Engineer: How does a small helical protein grip a surface where nonpolar side chains are mixed with threonines, asparagines and lysines? The target is the MIF4G domain of the probable eukaryotic translation initiation factor 4 gamma homolog from Encephalitozoon cuniculi.

Target sequence: YRPDNNRKDTCIEQARLEFNRLTAKNIGLVIKNLKAIRVGTIEEMKEIAKILFDKAISEPTFVKYYALLVLDLKKEWQSEEEKTRDITQTVFFGTLLTLTLKTLENKERWGDEYERRKEMSFEERMAYEEKLEEAETERYIKKRRTLGTIDFLSSLYSLNVISYVHMNACINTLMKLDDSENVEVLCYLIENIGEKLVVSGKEHIISMVCSSLAQKKNSYTNRIRYMIESLLDKRSSWKP

Starting minibinder, 76 residues: MDAIEAAFTFIYAYDMTGDKEEAHELASEVFTDDEIDEIIDELEELRDNVKGDDQDSYNVLDDLVDIFKEIRDERR

Here is the predicted structure of the unmutated complex.
């Protein structure tokens, strides 16, 4: 059999195949195959980064393997001769990190459903309950994507794939979005990476976040207030 | 490419090379005058946010701010 040499899978589909086959045992082969893919445009590279991002945040049990894949790709591109680097190679990383930030910005509120029901008439509550299955599915998917993004971001930061610049940007973005769902996300992120921030000398940002949350905790629901209090208690265990 | 994506991309590229002339040439060819202004604003915010926490990050961002400001000043 002689394959048609003018017909190849697109670079995007080649990358998707490699991401789909990733396991702990074959990461070296996957990296080799990914490096062999010729990516012709910035837009193609951005789509490849999006495919990896979407898989990493939707597969939490494998998030560490996706983070290790990104780490090994970074090491491979850092080891190349200086004149073989170009903007398309760095676009992958820039796009990936931008997707983490934008997913944190673009979440919809999950809402306090109890408060909404309390303000509804009986007729309104009956109609809302009849459509609730669809609404809950959408909220669940959005919440899973957001928490998966935090897990992926935390893994990348723990492996030193991303710098403090990117982590700082994510924390400040969450601080600007002043609703209860962003507070939940912020607490989850800080709980995941707070020890590393303290050990690496970044205590100022933890102090800023914790002071802001402590000041506002009583303006939120009991669930969110408990999350804030749990974070503040856990902070005391992180050694400077 | 929007401003924050451009910022992250050039932070990564410049941190790898340390070559101001290469970063200047790449940025000059890719971005419009309006994009340059927006990227400067993003880089300055990122720089100011890491001030006091990480001097190396501050210095990389400050170098990038200077590079993009030079491009702006060279354009008419």
């Amino acid at each position: 059999y002689r394959p048609d040499n003018n017909r190849k899978d697109t670079c995007i589909e080649q990358a998707r195949l490699e991401f789909n086959r990733l396991t702990a045992k074959n990461i070296g082969l996957v990296i080799k195959n990914l490096k062999a893919i010729r990516v012709g445009t910035i837009e193609e590279m951005k789509e490849i980064a999006k495919i990896l991002f979407d898989k990493a945040i939707s597969e939490p049990t494998f998030v560490k393997y996706y983070a290790l894949l990104v780490l090994d790709l970074k090491k491979e591109w850092q080891s190349e001769e200086e004149k073989t680097r170009d903007i398309t190679q760095t676009v992958f990383f820039g796009t990936l990190l931008t997707l983490t930030l934008k997913t944190l910005e673009n979440k919809e509120r999950w809402g306090d459903e109890y408060e909404r029901r309390k303000e509804m008439s009986f007729e309104e509550r009956m109609a809302y309950e009849e459509k609730l299955e669809e609404a809950e599915t959408e909220r669940y998917i959005k919440k899973r994507r957001t928490l998966g993004t935090i897990d992926f971001l935390s893994s990348l930061y723990s492996l030193n794939v991303i710098s403090y610049v990117h982590m700082n940007a994510c924390i400040n973005t969450l601080m600007k979005l002043d609703d209860s769902e962003n507070v939940e996300v912020l607490c989850y992120l800080i709980e995941n990476i707070g020890e590393k921030l303290v050990v690496s000398g970044k205590e100022h940002i933890i102090s800023m976040v914790c002071s802001s949350l402590a000041q506002k905790k009583n303006s939120y629901t009991n669930r969110i207030r408990y999350m804030i209090e749990s974070l503040l208690d856990k902070r005391s265990s992180w050694k400077p | 490419m929007d401003a924050i994506e451009a910022a992250f991309t050039f932070i990564y590229a410049y941190d790898m090379t340390g070559d101001k002339e290469e970063a200047h040439e790449l940025a000059s060819e890719v971005f419009t005058d309006d994009e340059i202004d927006e990227i400067i604003d993003e880089l300055e915010e990122l720089r100011d946010n890491v001030k006091g926490d990480d001097q190396d990050s501050y210095n990389v961002l400050d170098d990038l701010v200077d590079i993009f400001k030079e491009i702006r000043d060279e354009r008419r």

Analyst: It has to cover nonpolar patches without stranding polar groups. Every structure and binding effect here is predicted, not measured. Each mutant is compared with the parent, the best design so far.

Engineer: What happens to binding in the A13I mutant?

Analyst: It is predicted to stay put, so the parent stands. In binder helix 1, alanine touches target T90. Isoleucine also reaches I87, but contacts lost elsewhere may offset that.

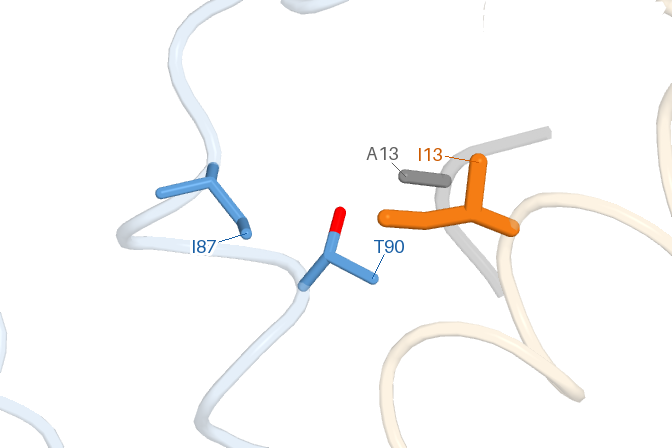
A13I, with the old side chain gray, the new one orange, and target I87 and T90 blue. Throughout, dashed lines are the polar contacts of just the one model drawn; only those that persist from model to model count as bonds in the text.

Engineer: True or false: with F8E, the binder no longer binds as well as the parent.

Analyst: True, predicted binding is weaker. The helix 1 phenylalanine lies against target L97, T98, L101 and H166. Glutamate hydrogen-bonds to H166 but loses L97, and the binder shifts. A charge probably suits this leucine-lined patch poorly.

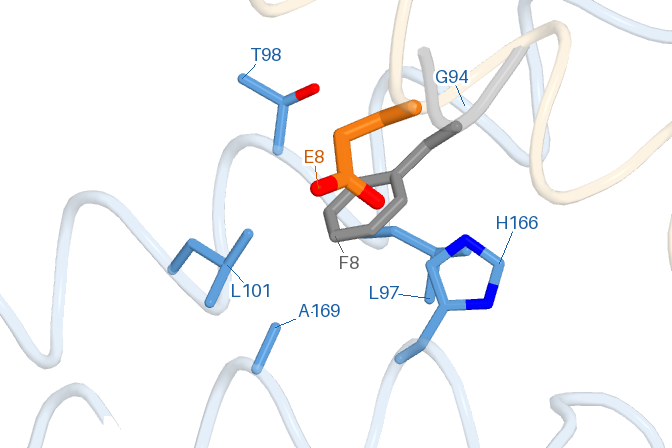
F8E beside target L97, T98, L101 and H166.

Engineer: Would S57M make a stronger or a weaker candidate?

Analyst: Far weaker, by prediction. The helix 4 serine only grazes target V165, and methionine leaves no reliable binding arrangement. Perhaps the longer side chain crowds the interface.

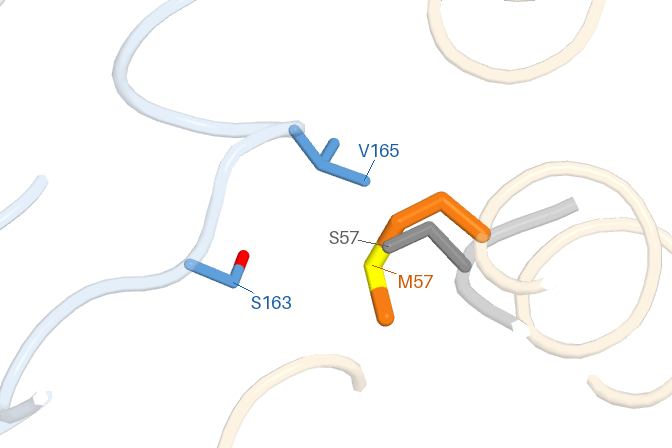
S57M near target S163 and V165.

Engineer: Should I expect T9R, V50T and D73E to boost binding?

Analyst: No, expect a decline. Binder T9 rests on target T90 and V91, whereas arginine approaches K46, which may repel it. In helix 3, V50T gives up packing on target Y164 and V165. Binder position 73 has no steady contact either way.

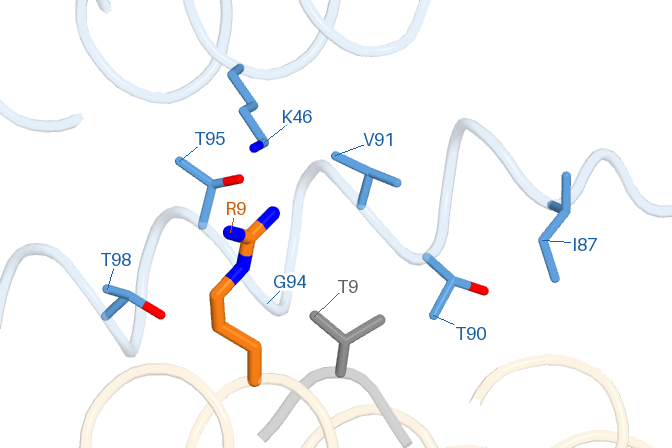
T9R with target K46, T90, V91 and T98.

Engineer: What happens with T9E alone?

Analyst: Predicted binding goes down. Glutamate keeps target T90 but loses V91, and binder F10 leaves target I87. Compact, uncharged threonine seems to fit this patch better.

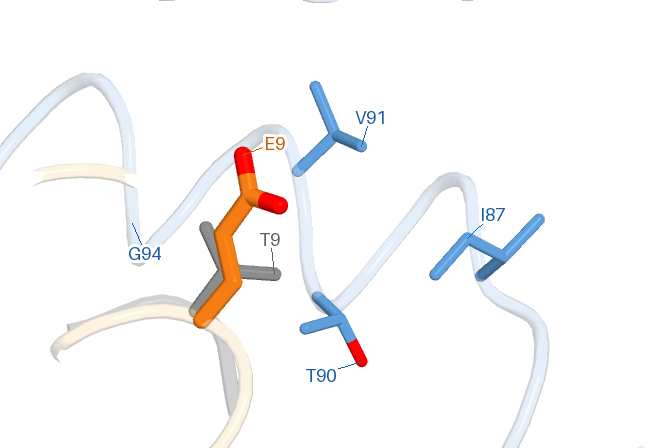
T9E with target I87, T90 and V91.

Engineer: True or false: Y12I, S57V and D62E together weaken binding.

Analyst: True, according to the prediction. Binder Y12 lies against target K74, T90 and F93; isoleucine trades K74 for L97 and H166. Binder V57 settles against target Y164, V165 and N168, while binder position 62 stays unengaged. These added contacts don't explain the decline.

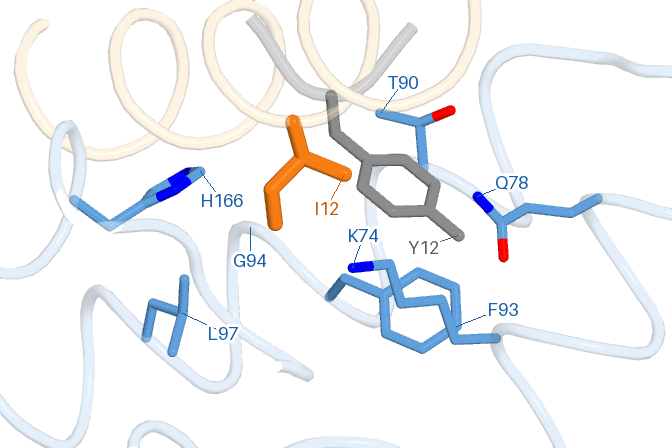
Y12I among target K74, T90, F93, L97 and H166.

Engineer: Would Y12A, N49D and S57V give a stronger or a weaker candidate?

Analyst: A far weaker one is predicted. Alanine retains only target F93, and the binder shifts. Binder D49 swaps a backbone hydrogen bond with target N168 for a salt bridge to K176, and V57 meets target Y164 and N168. Losing the ring may matter, but no substitution is isolated.

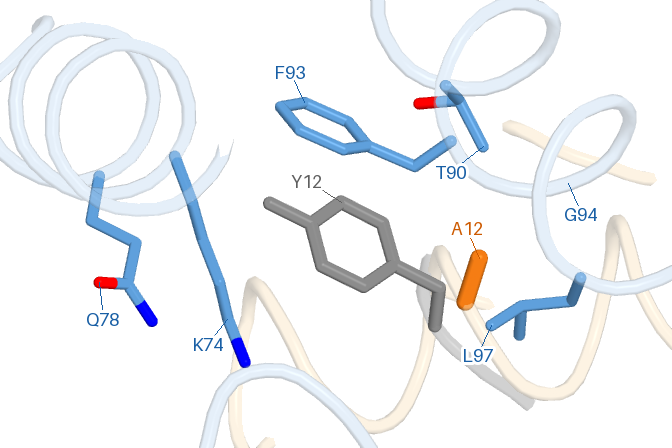
Y12A with target K74, T90 and F93.

Engineer: Should I expect a boost from I4S, D54Q and S57I?

Analyst: No, expect weaker binding. Serine loses I4's packing on target L101. Loop residue 54 leaves target K202 to hydrogen-bond with Y164 and N168, which binder I57 also touches. The binder moves, possibly to accommodate that bulk.

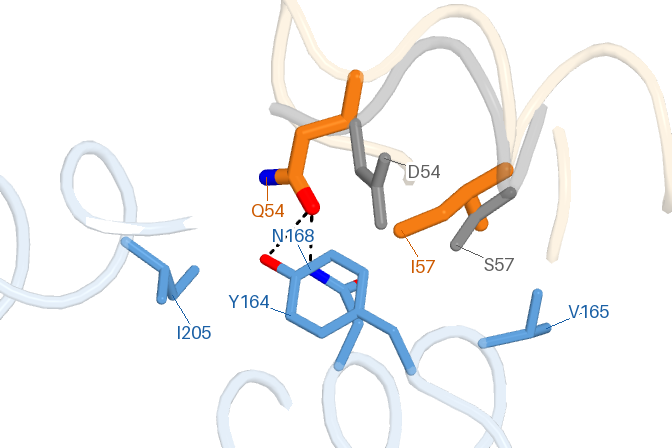
D54Q and S57I near target Y164, V165 and N168, with the old binder laid onto the new pose.

Engineer: What happens with T9Q, I11V and Y12P?

Analyst: Predicted binding falls sharply. No dependable complex emerges to compare with the parent's contacts around target T90 and F93. Proline lacks a backbone amide hydrogen and may disrupt helix 1, though the other substitutions could contribute.

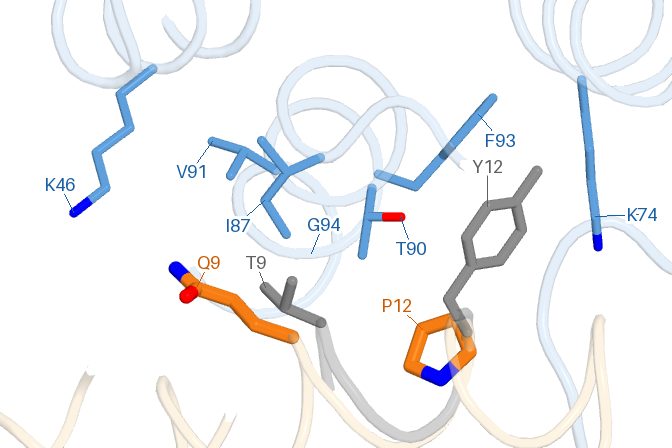
T9Q and Y12P near target K74, T90, V91 and F93.

Engineer: True or false: the mutant with F8T, N49A and V50N binds less well.

Analyst: True, far less well in the model. Binder T8 loses the ring's contact with target L101. In helix 3, A49 touches target N172, and N50 replaces valine's packing with hydrogen bonds to target N168 and N172. Shedding nonpolar contact in both regions may explain why the binder shifts.

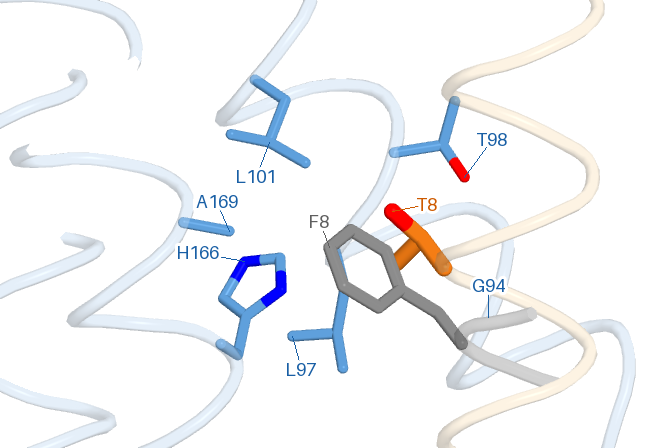
F8T beside target L97, T98, L101 and H166.

Engineer: Would E5M be stronger or weaker?

Analyst: Neither; it is predicted to be equivalent, so the starting design remains the parent. Methionine gives up glutamate's salt bridge to target K46 and hydrogen bond to T95, yet lies against both. Packing apparently can replace those polar links.

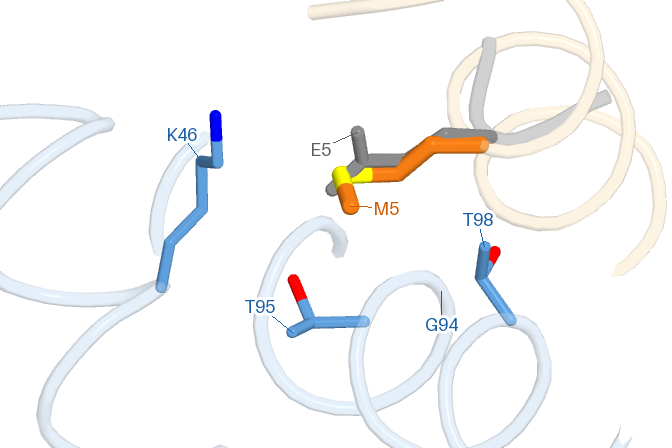
E5M with target K46, T95 and T98.

Engineer: Should I expect A13T to boost binding?

Analyst: Yes, a boost is predicted, and this becomes the parent. Threonine keeps alanine's packing on target T90 and adds a hydrogen bond to it. Isoleucine offers no such bond, which suggests the hydroxyl helps. Nearby, binder Y12 and D15 also gain hydrogen bonds.

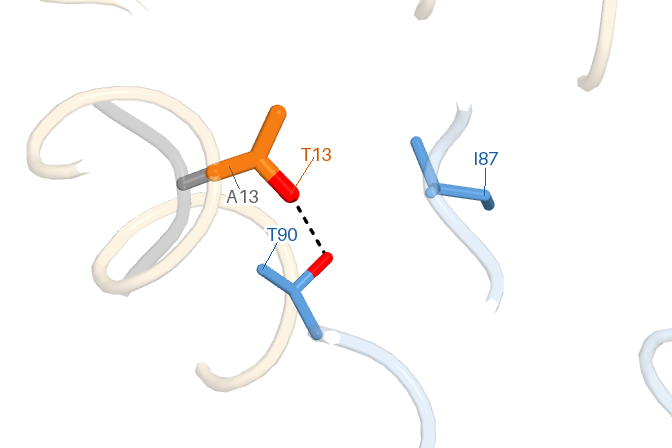
A13T beside target I87 and T90.

Engineer: What happens with E5L, T13Y, E22R and V30R?

Analyst: Predicted binding rises slightly, and all four carry forward. Leucine trades glutamate's polar links for packing on target K46, G94 and T95. Tyrosine loses the hydrogen bond to target T90 but reaches I87. From helix 2, R30 adds target I42 to valine's I87 contact, while R22 only brushes the target. Broader packing may account for the joint gain.

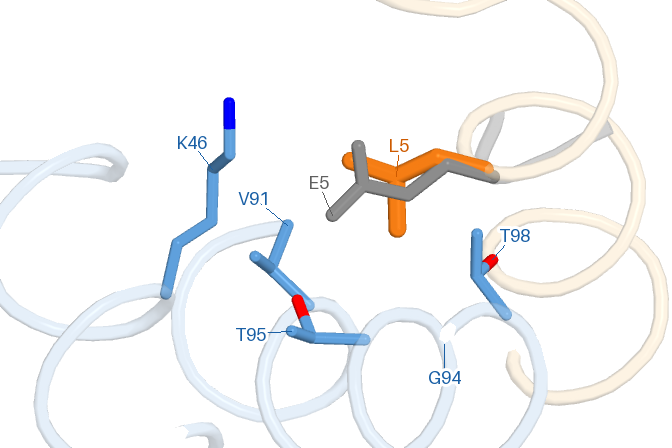
E5L with target K46, G94, T95 and T98.

Engineer: True or false: I11V, D15E and D53Q weaken binding.

Analyst: False; predicted binding is slightly better, making this the parent. Binder V11 rests on target V165, which isoleucine only grazes. The longer E15 gains a hydrogen bond to target S163. Loop residue Q53 keeps aspartate's bond to target Y164 and exchanges bonds to the target backbone for one to N168. Their separate contributions are unknown.

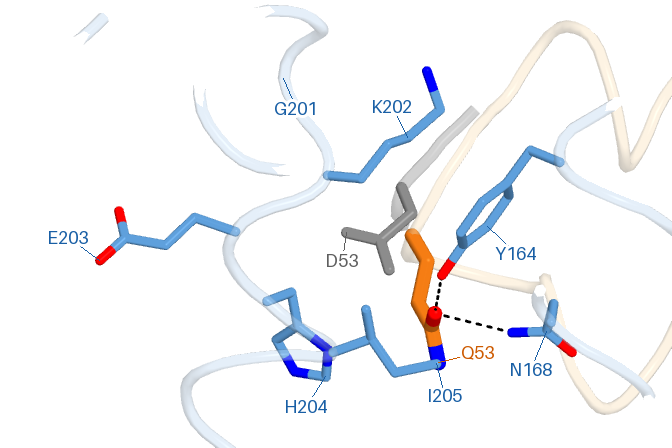
D53Q near target Y164, N168 and H204.

Engineer: Would R30L make a stronger or a weaker candidate?

Analyst: Neither, by prediction, so R30 stays. Leucine keeps target I87 and loses I42, suggesting the I42 contact is dispensable.

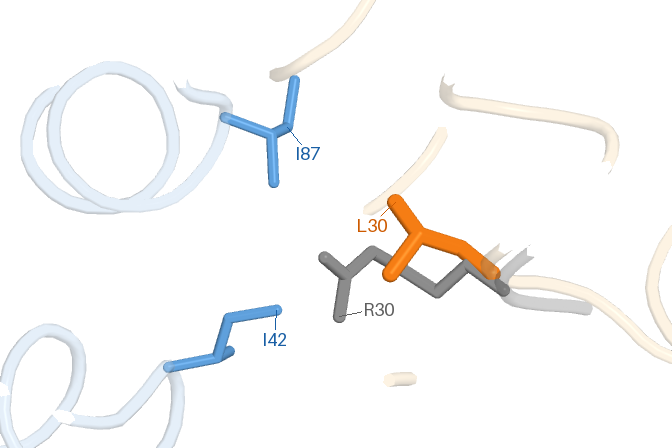
R30L with target I42 and I87.

Engineer: Should I expect F8T, Y12M and Q53F to help?

Analyst: No, expect no change, and the parent stands. Binder T8 loses target L101 and H166 but hydrogen-bonds to T98 and the G94 backbone, which may compensate. Methionine keeps target T90 and F93 without K74. Binder F53 holds target H204 but forfeits glutamine's hydrogen bonds.

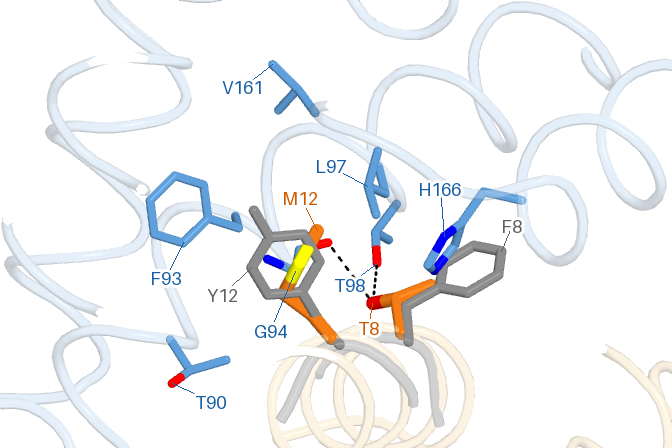
F8T and Y12M among target T90, F93, G94, L97 and T98.

Engineer: What happens with F8I, R30Y and S57F?

Analyst: Predicted binding drops steeply. The parent's F8 and R30 both engage the target, but this mutant has no trustworthy placement. Bulk near target Y164 and V165 is a plausible cause, given S57M, though it isn't isolated here.

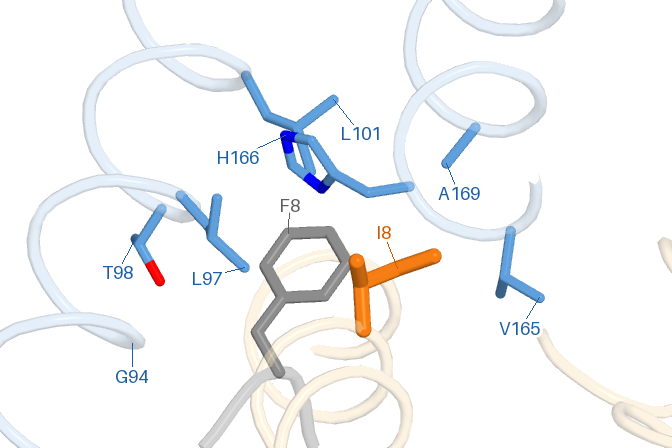
F8I near target L97, T98, L101 and H166.

Engineer: True or false: with I4T, T9E and Y12L, binding falls below the parent's.

Analyst: True, a decline is predicted. Binder T4 only skims target L101, where isoleucine packs. Glutamate loses target I87, and leucine keeps F93 but loses K74 and T90. Thinner packing along helix 1 may be responsible, consistent with T9E alone.

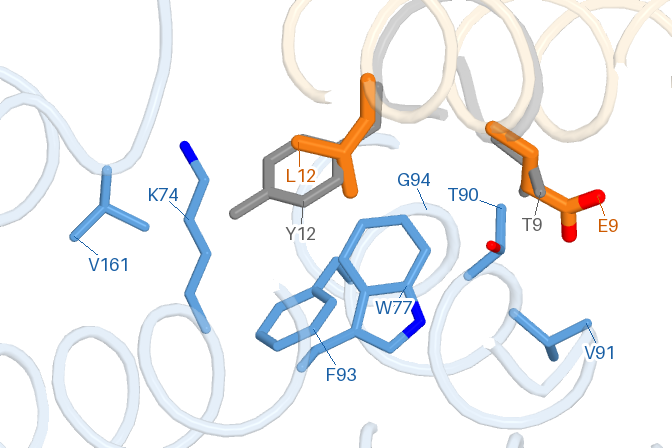
Y12L and T9E with target K74, T90, V91 and F93.

Engineer: Which design comes out best overall?

Analyst: The one carrying E5L, I11V, A13Y, D15E, E22R, V30R and D53Q relative to the start. It is predicted to bind far better than the starting design, with a confidently modelled interface.

Its sequence: MDAILAAFTFVYYYEMTGDKERAHELASERFTDDEIDEIIDELEELRDNVKGQDQDSYNVLDDLVDIFKEIRDERR

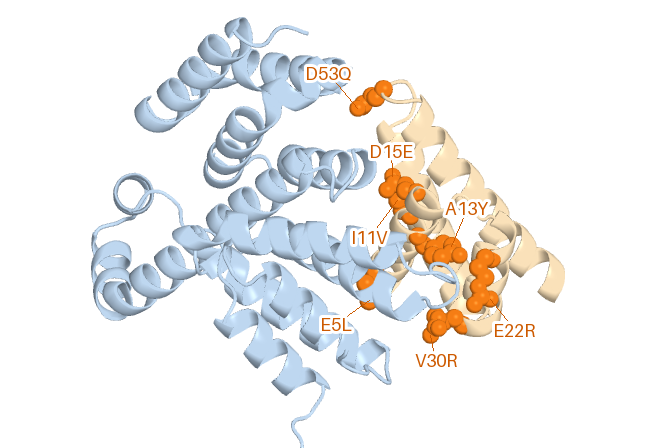
The final complex, with the target pale blue, the binder pale orange, and side chains that differ from the start as orange spheres.

Engineer: What does this target want from a binder?

Analyst: The predictions favor a largely uncharged face on helix 1, laid along target I87 to L101. That means nonpolar I4, compact T9, and the rings of F8 and Y12, although T8 with M12 is tolerated in one combination. Position 5 accepts glutamate or a nonpolar chain. At position 13, threonine improves on alanine, while tyrosine, which meets target W77 in the final complex, has support only in combination.

Around that face, the favored design has V11 and L61 on target V165, and V50 on target Y164 and N168. Binder E15 and Q53 supply hydrogen bonds, and acidic D2, E45 and D54 pair with target K102, K176 and K202.

The predictions also favor a small serine at 57, since every mutant enlarging it fares worse. They argue against glutamate at 8, charge at 9 and, less directly, alanine or proline at 12. Extra contacts alone do not ensure better predicted binding.